Stepwise changes to a minibinder against sirohydrochlorin cobaltochelatase

The target was sirohydrochlorin cobaltochelatase from Pigmentiphaga.

Target sequence: MSGRPDMRDETDITAGLDVPAANDMTDVSDAATAQGANPRAMILFAHGARDPRWAEPLHRLADSVRAREPGLPVAIAFLELMTPTLQDAVDMLAAQGARQVDLLPVFWSGAGHVVRDLPDMLRAAQSRHPGMRVRVLPVLSDLPGVLDAVAAAAIDLARTDIHDA

Starting binder sequence: SDSDFYKKLLREQLKILIKLLEKLIESGDFTEEEREEMIEDIERAMDMIFLIFLAIALDEREENQ

All structures, and all judgments of whether a change strengthened, weakened or preserved binding, were computed rather than measured.

Step 1 made the change F53K in the binder's second helix, where F53 had packed against target V150, A154 and L157. The variant was predicted to bind much more weakly than the starting design, and no reliable binding pose emerged. A charged lysine was probably a poor match for this nonpolar patch.

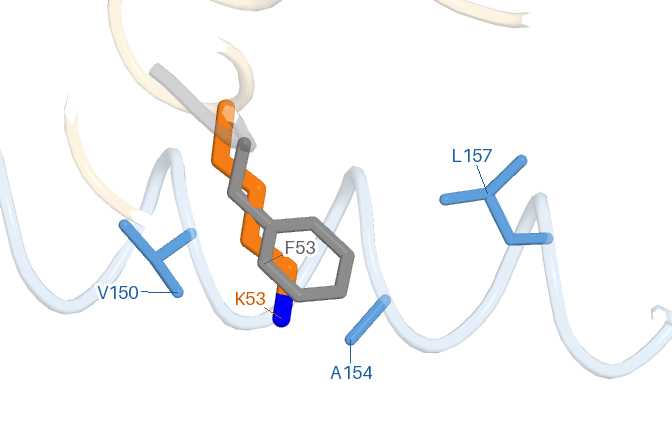
Binder change F53K beside target V150, A154 and L157, with the old side chain in gray, the new one in orange and target residues in blue. These views use one predicted model apiece and draw its polar contacts as dashes; the discussion ignores those that don't recur across predictions.

Step 2 combined F5K in the first helix with M46L, D47E and E62K in the second. Binder F5 had touched target R53 and E56, M46 had rested on target W108, and E62 had formed a salt bridge with target R60. Binder D47 had contacted target H47 and F107 and hydrogen-bonded to H47 and the W108 backbone. The set was predicted to weaken binding and left the pose uncertain. Lysines near target arginines or an overlong acid at position 47 could have contributed.

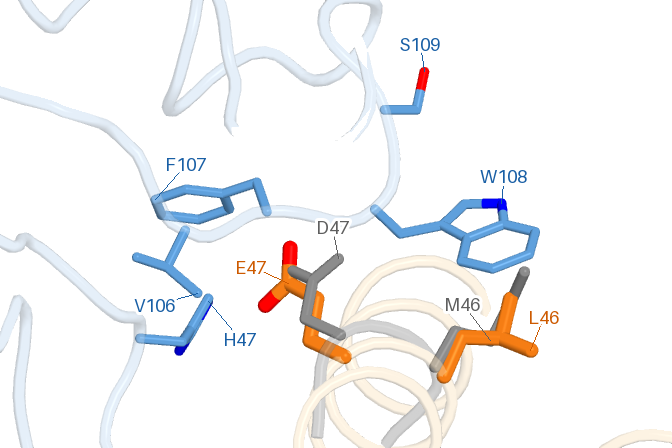
Binder changes D47E and M46L near target H47, F107 and W108.

Step 3 paired D47E with E12I, Q13I and L54M. In the first helix, binder E12 had formed a salt bridge with target R53, close to the like-charged D51, and Q13 had touched target W54. In the second, L54 had packed on target L61, L140 and V150. This variant underperformed badly in silico, without a dependable pose. Polar contacts and nonpolar packing were altered together, so the cause remained open.

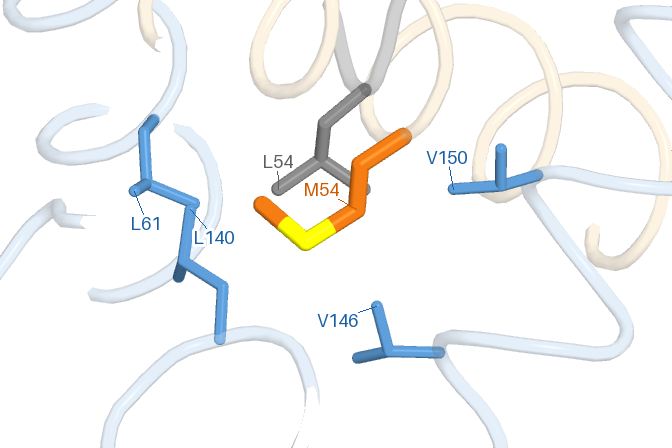
Binder change L54M among target L61, L140, V146 and V150.

Step 4 tested A57Q in the second helix, where the alanine had lain against target A149. The change was predicted to be harmful, and the binder could not be placed with confidence. Contact between two alanines implies a close approach, which may have left too little room for glutamine.

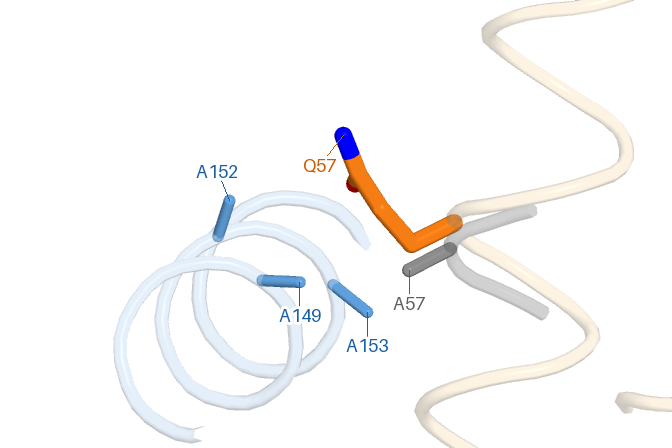
Binder change A57Q facing target A149, A152 and A153.

Step 5 introduced D47V alone, replacing the aspartate that had hydrogen-bonded to target H47 and the W108 backbone. Weaker binding was predicted, with no trustworthy pose. Valine's side chain cannot form hydrogen bonds and so may have left a polar group on the target loop without a partner.

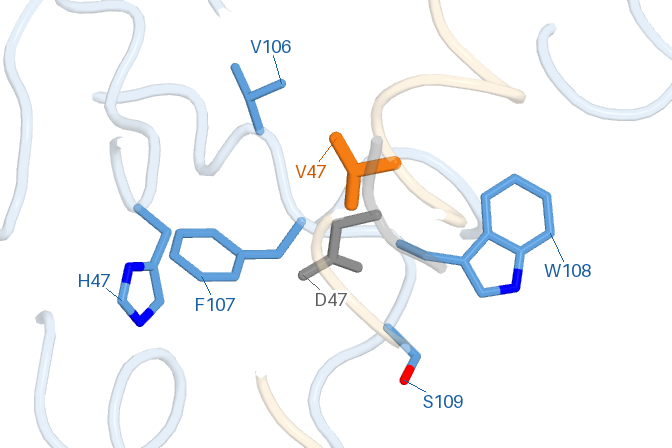
Binder change D47V beside target H47, F107 and W108.

Step 6 comprised L10M in the first helix and I52V, L58F and R61L in the second. Binder L10 and R61 had only grazed target L157 and A149, respectively, while I52 had packed on target W54. Binder L58 had contacted target L61 and S64 and made a backbone hydrogen bond to R60. The combination was predicted to be very harmful and gave no credible pose. Crowding by the phenylalanine was one possible cause, though it was not tested separately.

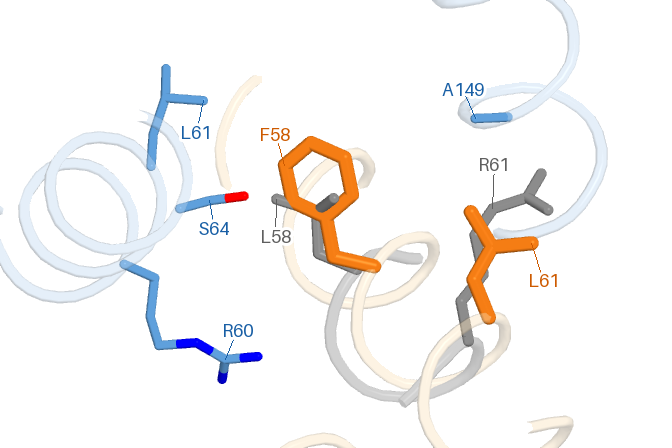
Binder changes L58F and R61L near target R60, L61, S64 and A149.

Step 7 brought together R11Y, F50M, L54F and A55P. Binder R11, in the first helix, had brushed target I162 and H163. In the second helix, F50 had sat among target F107, W108, L140, S141, V146 and V150, L54 against target L61, L140 and V150, and A55 against target P57 and R60. The variant was predicted to bind far more weakly, and its placement was unresolved. Proline tends to break helices, making A55P a plausible culprit, although the changes at 50 and 54 could also have spoiled the packing.

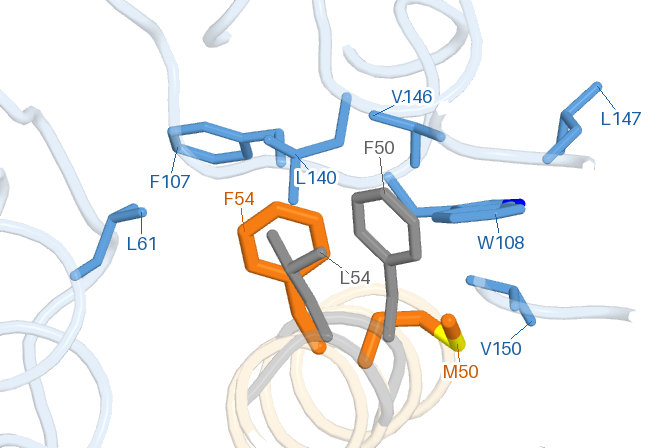
Binder changes F50M and L54F among target L61, F107, W108, L140 and V150.

Step 8 examined R44K in the second helix. The arginine had packed on target H47, hydrogen-bonded to H47 and the G48 backbone, and formed a salt bridge with E80. The change was predicted to be harmless but offered no gain, so it was not kept. Lysine lost the hydrogen bonds yet retained the packing and salt bridge, while binder I56 picked up target A153. A long, positive side chain apparently sufficed.

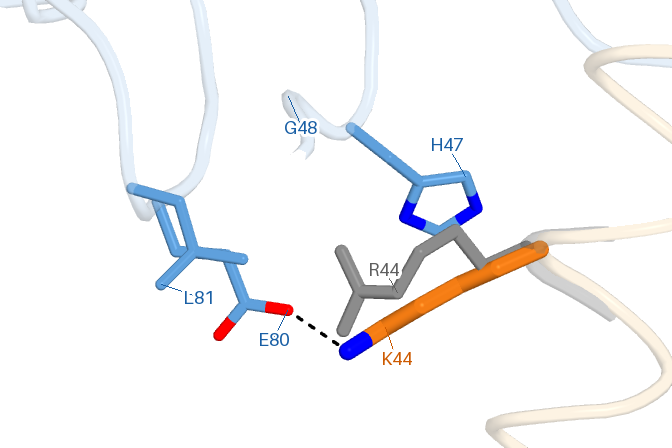
Binder change R44K beside target H47, G48 and E80.

Step 9 made F53L, replacing the ring that had lain on target V150, A154 and L157. This design outperformed the start in silico and became the running best. Leucine touched only V150, but new contacts appeared between binder Y6 and target R60, binder L51 and target L61, and binder I52 and target P57. A smaller side chain that, unlike lysine, remained nonpolar may have let the helices settle more closely.

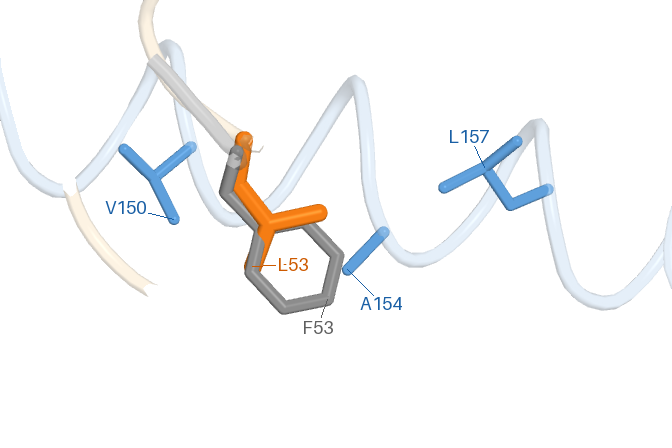
Binder change F53L beside target V150, A154 and L157.

Step 10 tested Q13M, at the first-helix position that had touched target W54. Predicted binding was essentially unchanged from the running best, and the change was set aside. Methionine also packed on W54, while binder L54 lost contact with target L61. Any benefit from a less polar neighbor for the tryptophan may have been offset.

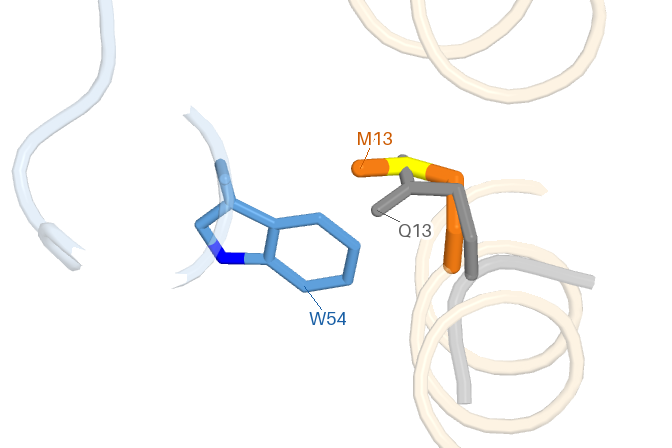
Binder change Q13M next to target W54.

Step 11 introduced L9W in the first helix, where leucine had nestled against target R53, W54 and P57. The change was predicted to weaken binding sharply, and no convincing pose remained. The large, rigid indole probably did not fit this space.

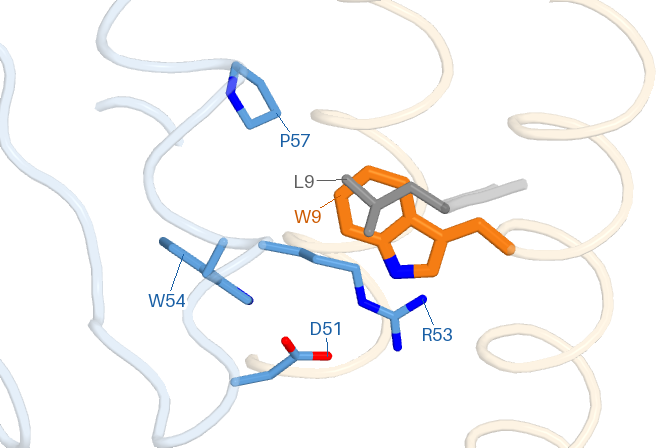
Binder change L9W near target D51, R53, W54 and P57.

Step 12 combined Q13F, R44L, F50S and A57L. Binder Q13 had touched target W54, R44 had engaged target H47, G48 and E80, F50 had filled the site around target W108 and L140, and A57 had faced target A149. The variant fell far below the running best in silico and had no reliable pose. Leucine could not preserve the salt bridge at 44, serine probably left a cavity at 50, and position 57 may have been crowded, but these effects could not be separated.

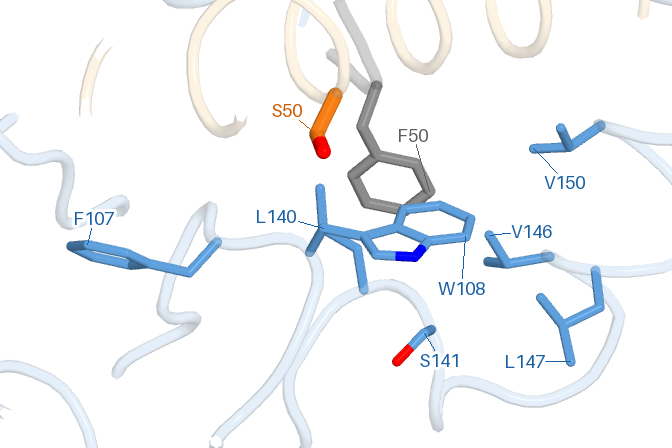
Binder change F50S among target F107, W108, L140, S141, V146 and V150.

Step 13 comprised Y6F in the first helix and E40F, R44K and L58I in the second. Binder Y6 had packed on target P57 and R60, and E40 had lacked a steady partner. Binder R44 had engaged target H47, G48 and E80, and L58 had met target R60, L61 and S64. The design was predicted to bind more tightly, and all four changes entered the running best. Binder F6 added target E56, F40 reached target H47 and L79, and K44 kept the arginine's contacts. Binder I58 retained the packing but not the backbone hydrogen bond. The added aromatic packing was a plausible source of the gain, although only R44K had been tried alone, with no apparent effect.

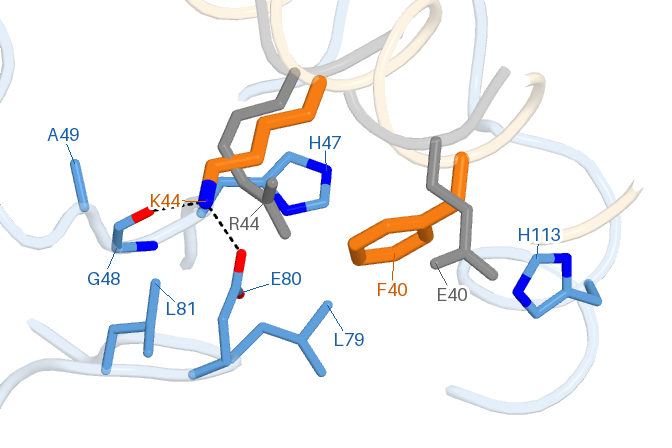
Binder changes R44K and E40F near target H47, G48, L79 and E80.

Step 14 applied F6Y and E12S to the first helix and E43D and E60N to the second. Binder F6 had touched target E56, P57 and R60, and E12 had paired with target R53 and packed on W54, near D51. Binder E43 had made no lasting contact, and E60 had sat near the like-charged target D156. The set underperformed in silico and was dropped. Binder Y6 lost target R60, S12 kept only the W54 packing, and D43 and N60 barely reached the target. Binder I56 gained target A153, while I52 lost target P57. Losing the R53 salt bridge and some packing may have outweighed any relief of charge repulsion.

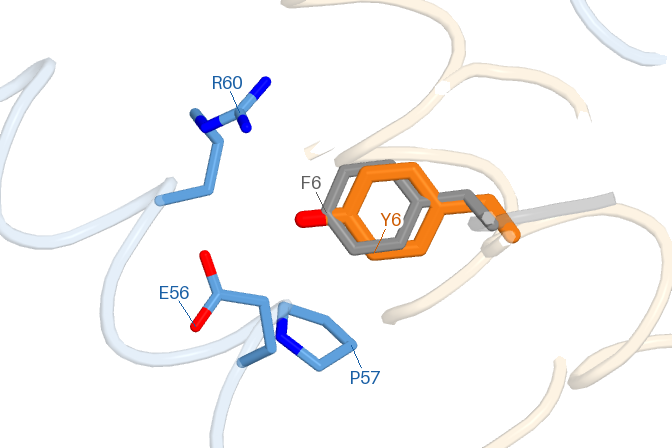
Binder change F6Y beside target E56, P57 and R60.

Step 15 joined L9M in the first helix to D47S, M48F and F50L in the second. Binder L9 had touched target R53, W54 and P57, and D47 had engaged target H47, F107 and W108. Binder M48 had rested on target W54, and F50 had occupied the site around target W108 and L140. Together the changes were predicted to strengthen binding, and they were carried forward. Binder M9 packed on target W54 and P57, while F48 bridged target H47 and W54. Binder S47 lost target H47 but kept F107 and the W108 backbone hydrogen bond, which valine could not have made. Binder L50 held target W108, L140, S141 and V150 but gave up F107 and V146, and binder L54 lost target V150. The new ring at 48 may have compensated, though no change was isolated.

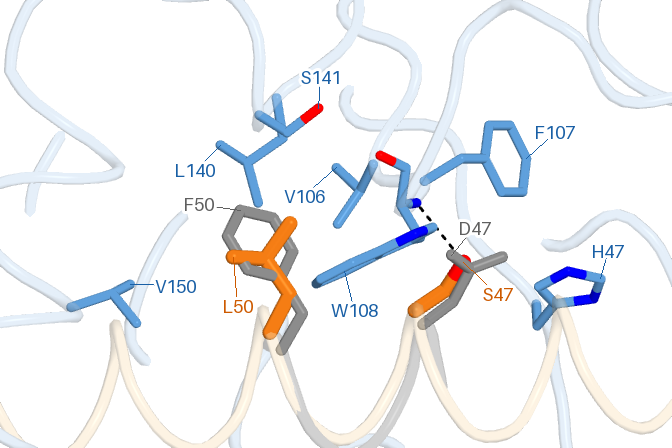
Binder changes F50L and D47S among target H47, F107, W108, L140, S141 and V150.

Step 16 tried Q13M on the updated running best, in which the glutamine still touched target W54. The change was predicted to be helpful and was retained. Methionine packed on the same tryptophan, so the contacts alone did not explain the difference from step 10. Binder M9 and F48, now also against W54, may have provided a better setting for it.

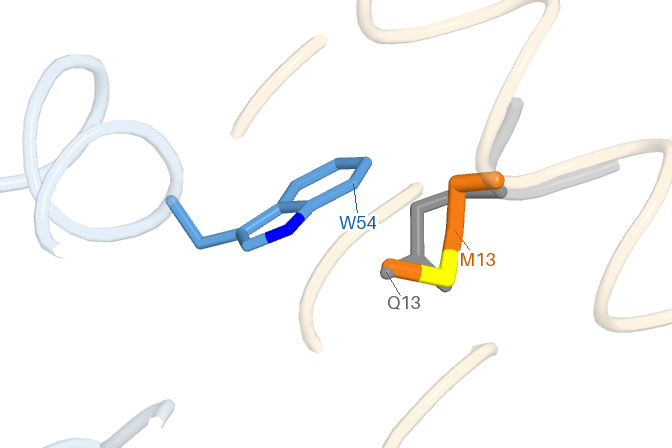
Binder change Q13M against target W54.

Step 17 made D2E in the binder's N-terminal loop, where the aspartate had made no steady target contact. The variant performed about as well as the running best in silico and was not adopted. Glutamate likewise found no partner, although binder R11 gained contact with target A165. Exchanging one acid for another away from the interface probably mattered little.

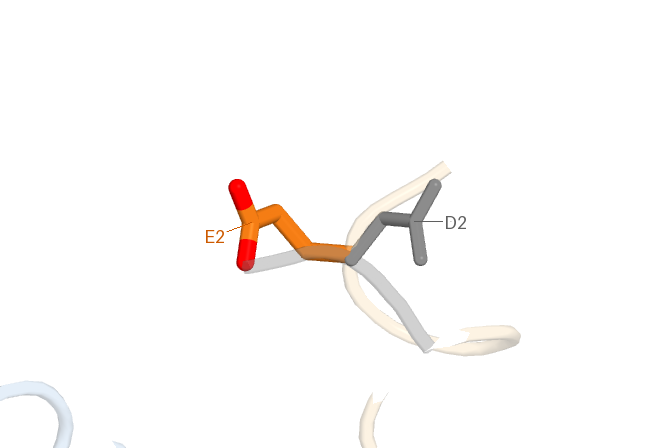
Binder change D2E, with no target residue close enough to be drawn.

The best design overall came from step 16 and carried Y6F, L9M, Q13M, E40F, R44K, D47S, M48F, F50L, F53L and L58I. It was predicted to bind much more tightly than the start, with a confidently modelled interface.

Final binder sequence: SDSDFFKKMLREMLKILIKLLEKLIESGDFTEEEREEMIFDIEKAMSFILLILLAIAIDEREENQ

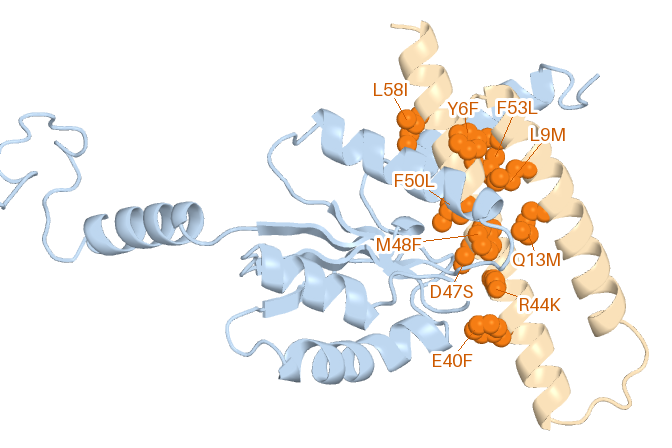
The final complex, with the target in pale blue, the binder in pale orange and side chains that differ from the start as orange spheres.

The predictions favored nonpolar side chains around target W54 and P57, supplied by binder F6, M9, M13, F48 and I52. Along the second helix, they favored medium-sized aliphatic residues at binder 50, 51, 53, 54 and 58, covering target L61, W108, L140 and V150, and alanine at 57 opposite target A149. The loop around target H47 accommodated phenylalanines at binder 40 and 48, while a short polar residue at 47 reached the target W108 backbone. Charges suited the edges, with lysine or arginine at binder 44 for target E80, and acids at 12 for target R53 and at 59 and 62 for target R60. Single changes argued against lysine at binder 53, tryptophan at 9, valine at 47 and glutamine at 57. Proline at 55, serine at 50 and the removal of salt bridges also appeared unfavorable, although that evidence, like the support for most retained changes, came only from combinations.